A glutamate on a helix of the target, a bacterial MTH1187 family thiamine-binding protein, marked the spot where both chains of an antibody Fv converged. All structures and outcomes here reflect how a structure prediction model saw the interface, and none was measured in a lab.

Target: MKAVAEIQIIPIGSGTSVRPWVRRAQAIIAASDLVVQEHSFGTNVEGELETVFRVLREIHETLHAEGVVRLSSAIKIGTRTDKSPDLASKLRE

Starting design: VH: EVKLLESGPGLVAPSESLSITCTISGFSLTSYNVSWIRQPPGKGLEWLGVIKTDGSTKFNSLFKSRLSITRDNSKSQVFLEMDSLQTDDTAMYYCAKMGISSTDGYWGQGTSVTVSS VL: EIVMTQSPKFMSTSIGDRVNITCKATQNNGTFATWYQQKPGQSPQALIFLSTRRHTGVPARFTGSGSGTDFTLTINNVKSEDLADYFCLQVYNSISTFGSGTKLEIK

Here is the predicted structure of the unmutated complex.
């Protein structure tokens, strides 16, 4: 099942430390099989729904393994069954 | 259970073409990339190329002119074609589910290809 | 484009020792290292993904570290079954680049 999503990663207690954690999460997304479009408040992705959730889990587990203390994420996911979603069609709605 | 199995010709004459089939189970070709890797006798691993979930391909630039990777999603099969083989193309050929996830890093057992004159 | 320079090429060690194997990428693309073990006559087996994460079933004596361009696989308390070739891998924009490999022998 194809999906489009917006992933925003929010390190908590972050002050001056936020940008390195956000860049690390973006690197995990970029290394995945998802089609990626980055923007200033998050990252838009297109791909298999299972892959979107798998990447989100890998972000949390890896950043905690690397020392982040609290990590929150905000995600918006869209799916449909009448045609394949893509990032370009989302923008025209 | 993730499984990959290569099936190839074993012996190829010089200047002929190689065709190898990778049959997969335990995952969907629309959800995960599949890569091809070879290992010449006594040497390291050499990445050949990948077919991505959308069916697009990328190749090692050293081999790009000689390689084709295709798939049949309904049969869970990926196909490697390589043209104009020479004796230095003798190697073990692998297909693999490679990526950044805990569910990646699975390789077939490989198929031996000998190019002999 | 990216070259993974792996060292050492060959290492002879004793049971119980600590071993470090390094990979350096020619460019810092913000990427990760994957580590594989290949025992004689076998296909590669995954050890570490995303530079630091152990695959399921991999003993805790295998650890991965590093970021940027420098990555390390550490084997603590080497055992006889660790006789193998070890390879690093980087994947960037769906292109995979292997290190040249390290042969580990046990004295």
């Amino acid at each position: 099942m194809k999906a489009v999503a917006e992933i925003q990663i929010i390190p908590i207690g972050s002050g001056t430390s936020v940008r390195p954690w956000v860049r690390r999460a973006q690197a995990i997304i970029a290394a995945s099989d998802l089609v990626v479009q980055e923007h200033s408040f998050g990252t838009n992705v297109e791909g298999e729904l299972e892959t979107v959730f798998r990447v989100l889990r890998e972000i949390h587990e890896t950043l905690h393994a690397e020392g982040v203390v609290r990590l929150s994420s905000a995600i918006k996911i869209g799916t449909r069954t009448d045609k394949s979603p893509d990032l370009a069609s989302k923008l025209r709605e | 259970e993730v499984k990959l199995l290569e099936s190839g010709p074993g012996l190829v004459a010089p200047s002929e073409s190689l065709s190898i089939t990778c049959t997969i189970s335990g995952f969907s070709l629309t959800s995960y990339n599949v890569s091809w890797i070879r290992q010449p006798p006594g040497k390291g691993l050499e990445w050949l190329g990948v077919i991505k979930t959308d069916g697009s391909t990328k190749f090692n630039s050293l081999f790009k002119s000689r390689l084709s990777i295709t798939r049949d999603n309904s049969k869970s099969q990926v196909f490697l074609e390589m043209d104009s083989l020479q004796t230095d193309d003798t190697a073990m050929y692998y297909c693999a589910k490679m990526g950044i996830s805990s569910t990646d890093g699975y390789w077939g057992q490989g198929t031996s290809v000998t190019v002999s004159s | 484009e990216i070259v993974m320079t792996q060292s050492p090429k060959f290492m002879s060690t004793s049971i119980g020792d600590r071993v470090n194997i390094t990979c350096k990428a020619t460019q810092n693309n913000g990427t990760f290292a994957t580590w594989y073990q290949q025992k004689p006559g076998q296909s590669p087996q995954a050890l570490i993904f995303l530079s630091t994460r152990r695959h399921t079933g991999v003993p805790a004596r295998f650890t991965g570290s590093g970021s940027g361009t420098d990555f390390t696989l550490t084997i603590n308390n080497v055992k006889s079954e660790d006789l193998a070739d070890y390879f690093c891998l980087q994947v960037y924009n769906s292109i995979s680049t292997f290190g040249s490999g390290t042969k580990l022998e046990i004295k």

Numbering runs sequentially along each chain. Binder residues carry VH or VL, and unprefixed residues belong to the target. At the start, that glutamate, E58, accepted hydrogen bonds from VH S101 and VH S102, lay against VL L50 and formed a salt bridge with VL R53.

## Candidate 1: VH I100T

VH I100T replaced a CDR-H3 isoleucine resting on A31. Predicted affinity was essentially unchanged, so the starting sequence remained the working design. The smaller threonine only grazed A31, a loss perhaps offset by rearranged CDR-H1 contacts.

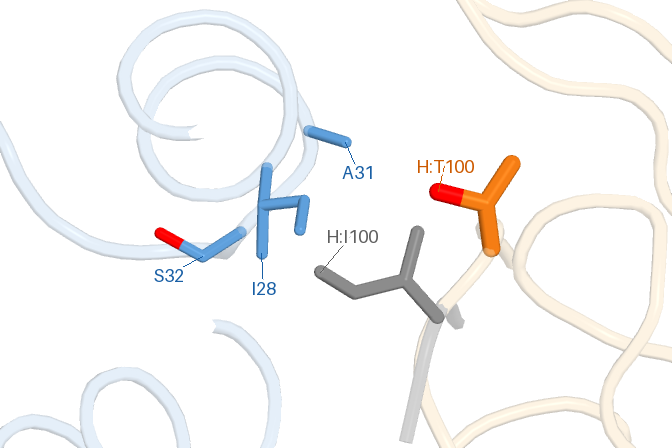
VH I100T beside I28, A31 and S32, with the old side chain gray, the new one orange and target residues blue. Each close-up shows one of several predicted models, with close polar atoms joined by dashes; the text counts only contacts that most of the models share.

## Candidate 2: VL T52R

VL T52R lengthened a CDR-L2 residue that just brushed E66. This better predicted binder became the working design. Arginine hydrogen-bonded to the backbone of A65, so its reach probably added an anchor, although VH contacts also changed.

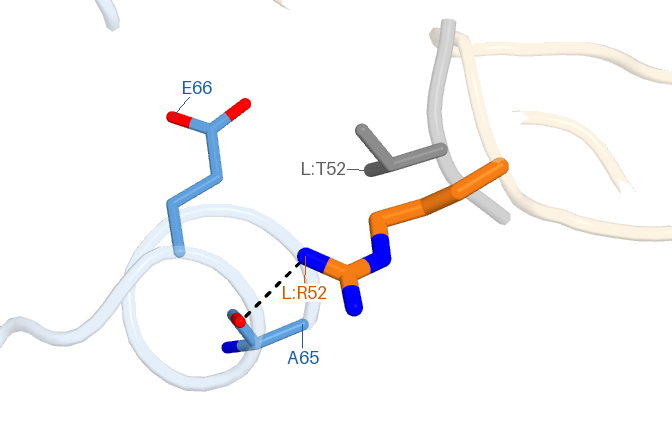
VL T52R near A65 and E66.

## Candidate 3: VH S31I, VH D54G, VH K97T

VH S31 had hydrogen-bonded to E48 and VH D54 had leaned on V35, while VH K97 had no lasting target contact. Predicted affinity decreased sharply, and the substitutions were dropped. No reliable binding geometry emerged. Losing the E48 bond may have mattered, but no single change can be blamed.

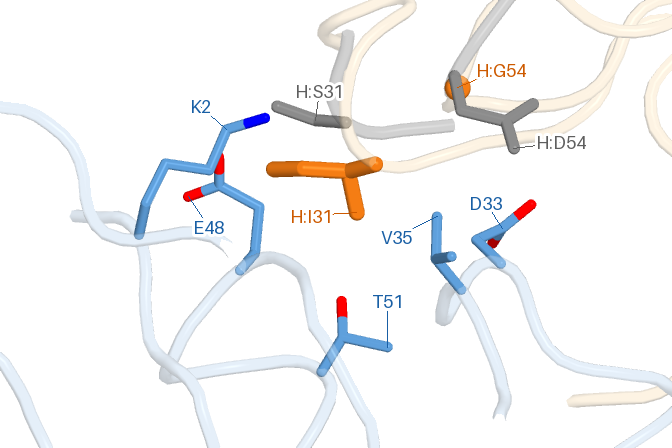
VH S31I and VH D54G overlaid on the earlier pose, near D33, V35 and E48.

## Candidate 4: VH S31I, VH T103A, VL G30R

All the replaced residues made hydrogen bonds: VH S31 to E48, VH T103 to R54, and the VL G30 backbone to R24. The candidate, a far poorer predicted binder, was discarded. It could not be placed with confidence. Lost hydroxyls and an arginine near the positive R24 are plausible causes; VH S31I was again suspect, though never tested alone.

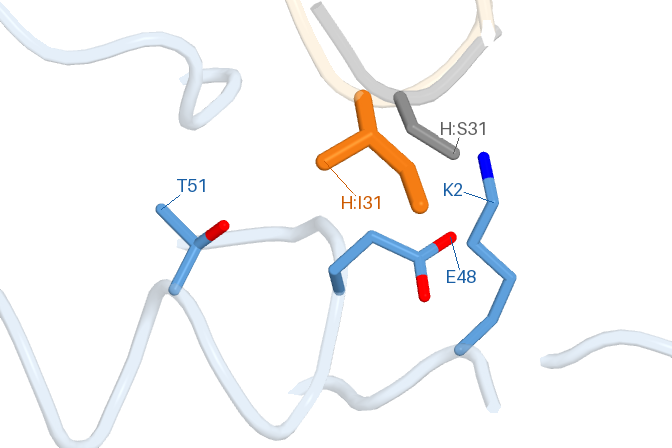
VH S31I overlaid on the earlier pose, near K2, E48 and T51.

## Candidate 5: VH T30Q, VL G30W, VL T31Y

These positions had bonded through their backbones, VH T30 to K2 and both VL residues to R24. Predicted affinity held about level, and the working design stood. Tryptophan covered P20, R23 and R24, tyrosine met A27, and the R24 bonds survived. Glutamine lost K2, possibly cancelling the extra packing.

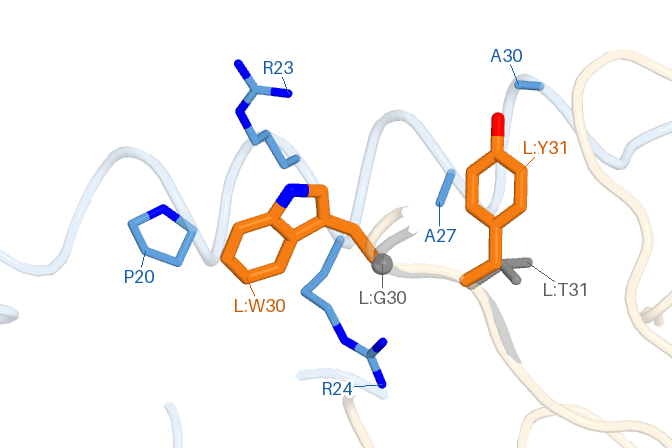
VL G30W and VL T31Y with P20, R23, R24 and A27.

## Candidate 6: VH S101R

VH S101R replaced the serine hydrogen-bonded to both R54 and E58. It was predicted to destabilize the complex severely and was rejected. No dependable pose remained. Arginine was probably too bulky here, and its charge may have repelled R54.

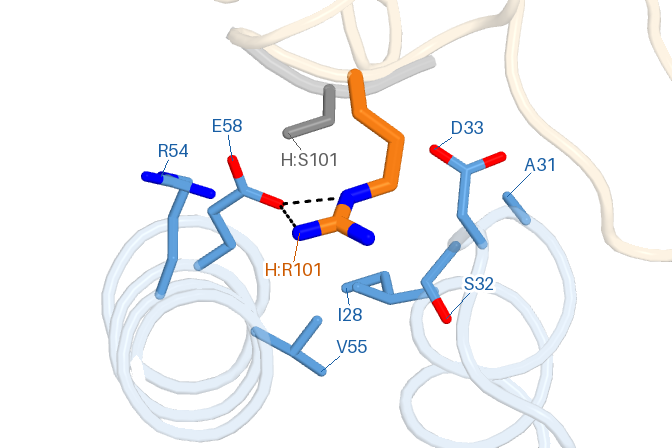
VH S101R among I28, A31, R54 and E58.

## Candidate 7: VH I100T, VL S51A

VH I100 sat against A31, whereas VL S51 had no regular target partner. Predicted affinity fell steeply, and neither substitution was kept. The pose became uncertain. Since VH I100T had been neutral in the starting design, suspicion falls on VL S51A or the combination, but the contacts offer no explanation.

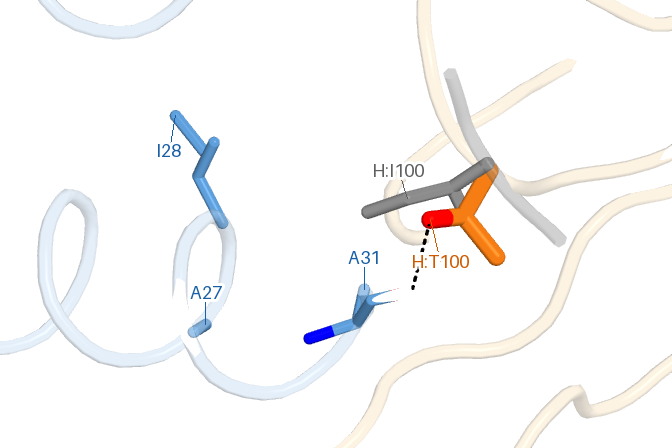
VH I100T near A27, I28 and A31.

## Candidate 8: VH T103Q

VH T103Q extended a CDR-H3 residue that lay along R54 and hydrogen-bonded to it. The result was a poorer predicted binder and was set aside. Glutamine merely skimmed R57, and the binder shifted, losing contacts with K2 and E48. The side chain may have been too long to engage R54.

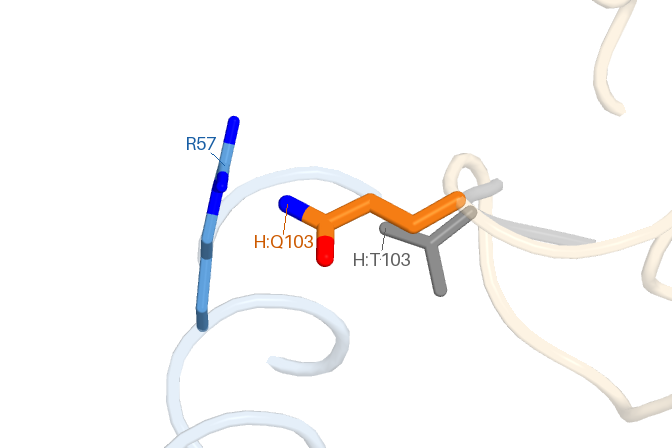
VH T103Q near R57, with the old binder overlaid on the new pose.

## Candidate 9: VL G30Y, VL S96A

VL G30 offered only its backbone bond to R24, and VL S96 in CDR-L3 had no consistent contact. Predicted affinity increased, and both substitutions entered the working design. Tyrosine kept the bond and spread over P20, R23 and R24, while VH I100 gained I28. Alanine found no partner, so aromatic packing on proline and the arginine stems is the likelier, though unisolated, cause.

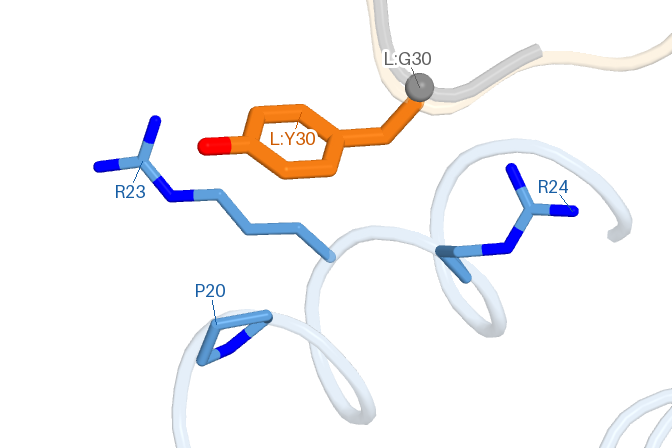
VL G30Y with P20, R23 and R24.

## Candidate 10: VL T31V

VL T31V swapped a hydroxyl for a methyl in a residue whose backbone bonded to R24. Predicted affinity decreased, so threonine stayed. The backbone bond persisted, but VH T53 lost D33 and VH I100 lost I28 as other contacts formed. The effect appears to have been indirect.

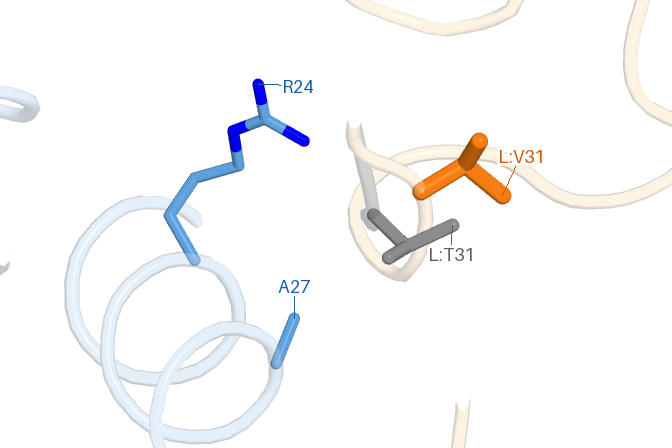
VL T31V beside R24 and A27.

## Candidate 11: VH T30Q, VH T53Y

The VH T30 backbone bonded to K2, and VH T53 in CDR-H2 touched D33 and bonded to its backbone. The pair was predicted to destabilize the complex greatly and was abandoned. No trustworthy pose was found. VH T30Q had appeared in a neutral candidate, making crowding by tyrosine the stronger suspect.

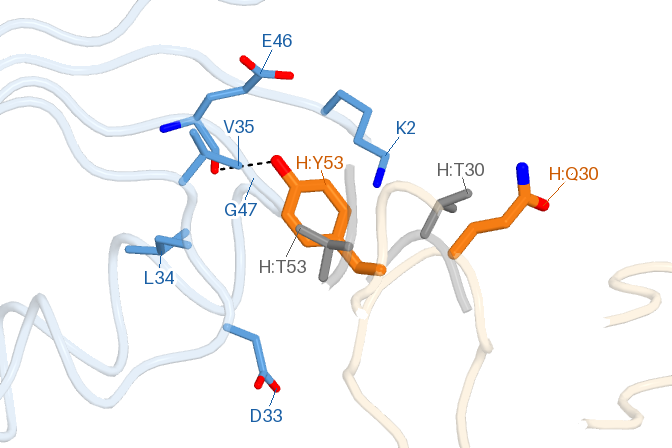
VH T53Y and VH T30Q near K2, D33 and V35.

## Candidate 12: VH T53I, VH T103N, VL V91N

VH T53 held D33, VH T103 by now only rested on R54, and VL V91 touched A31. The trio was predicted to stabilize the complex and was carried forward. Isoleucine gave up the backbone bond but spanned D33 and V35, VH N103 hydrogen-bonded to R54, and VL N91 still met A31. VH N33 also gained a bond to D33. Broader packing and the new bonds may have shared the credit.

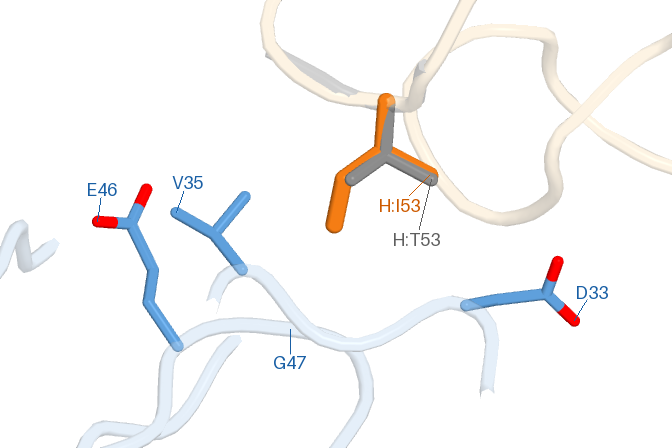
VH T53I with D33, V35, E46 and G47.

## Candidate 13: VH S102N

VH S102N altered a serine that held E58 through both backbone and side chain. Predicted affinity decreased, and serine was retained. Asparagine made no stable contact, suggesting that this close approach to the carboxylate suited a small hydroxyl.

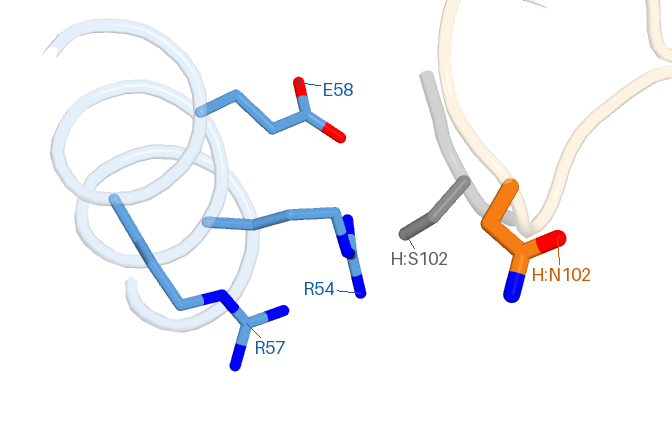
VH S102N near R54, R57 and E58.

## Candidate 14: VH N103D, VL N29V, VL F32V

VH N103 bonded to R54, VL N29 grazed A27, and VL F32 nestled among R24, I28 and T62. This was a much poorer predicted binder and went no further. Aspartate formed a salt bridge with R54 but approached the negative E50. VL V29 lost contact, VL V32 moved to A27 and A31, and CDR-H3 lost bonds to E58. Repulsion and the missing ring could both have contributed.

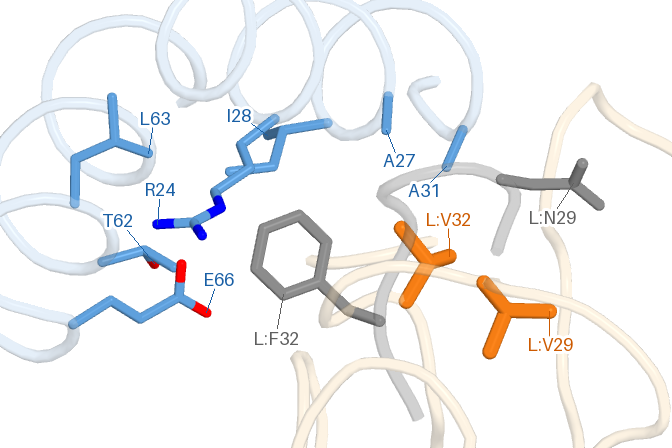
VL F32V and VL N29V near R24, A27, I28, A31 and T62.

## Candidate 15: VL Y30F, VL F32L, VL R52T

VL Y30 covered P20, R23 and R24; VL F32 touched R24, I28 and T62; and VL R52 bonded to A65. The changes were predicted to destabilize the complex and were not adopted. Phenylalanine kept its backbone bond to R24 but no longer packed there, leucine missed T62, and threonine lost A65. The last loss fits the earlier benefit of arginine, though each may have counted.

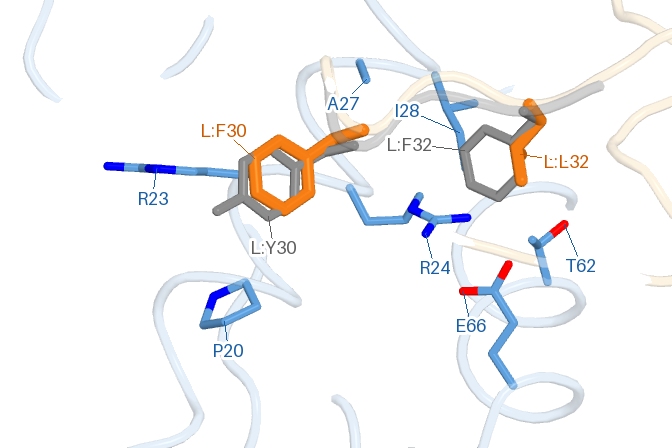
VL Y30F and VL F32L with P20, R23, R24, I28 and T62.

## Candidate 16: VH Y32P, VH S101V

VH Y32 lay against D33, and VH S101 bridged R54 and E58. Predicted affinity decreased, leaving the working design unchanged. In a shifted pose, proline scarcely reached D33, valine settled on I28, A31 and S32, and VH S31 lost E48. Valine's side chain cannot hydrogen-bond, which probably mattered, though proline may also have distorted CDR-H1.

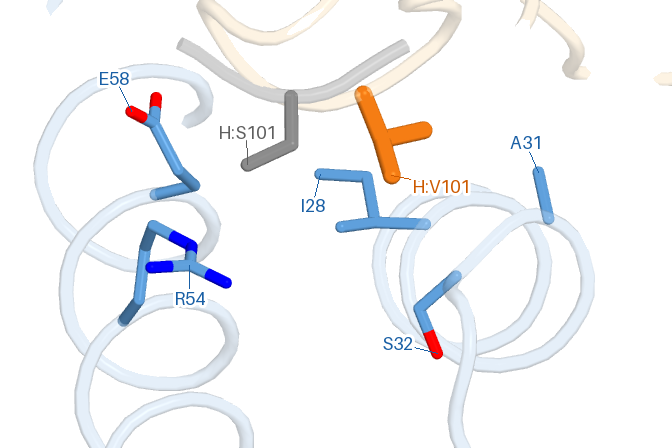
VH S101V among I28, A31, S32, R54 and E58.

## The resulting design

Candidate 12 was the best overall and a far better predicted binder than the start. It carried VH T53I, VH T103N, VL G30Y, VL T52R, VL V91N and VL S96A.

Sequence: VH: EVKLLESGPGLVAPSESLSITCTISGFSLTSYNVSWIRQPPGKGLEWLGVIKIDGSTKFNSLFKSRLSITRDNSKSQVFLEMDSLQTDDTAMYYCAKMGISSNDGYWGQGTSVTVSS VL: EIVMTQSPKFMSTSIGDRVNITCKATQNNYTFATWYQQKPGQSPQALIFLSRRRHTGVPARFTGSGSGTDFTLTINNVKSEDLADYFCLQNYNSIATFGSGTKLEIK

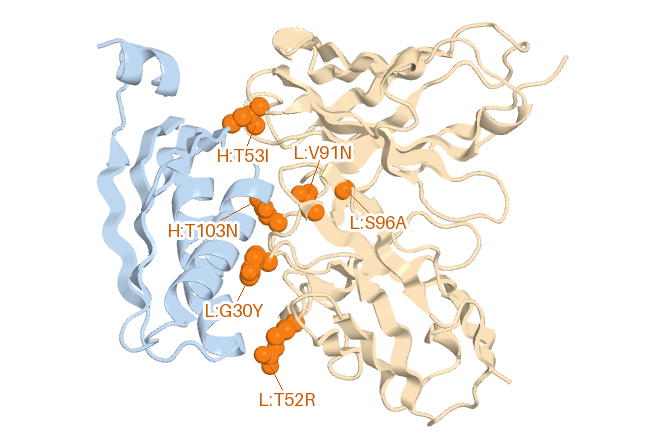
The final complex, with the target pale blue, the binder pale orange and substituted side chains as orange spheres.

## What the target wants

The predictions favored small, neutral, polar side chains at the charged centre: VH S101 and VH S102 on E58, and VH N103 on R54. Around them, they favored packing by VL Y30 over P20, R23 and R24, by VL F32 among R24, I28 and T62, and by VH I53 across D33 and V35. At the edges, the preferred design used the long VL R52 to reach the A65 backbone and kept VH S31 bonded to E48.

Single substitutions argued against arginine at VH 101, asparagine at VH 102, glutamine at VH 103 and valine at VL 31. Less certainly, combined changes argued against isoleucine at VH 31, a bulky ring at VH 53, a negative charge near E50 and a smaller side chain at VL 32.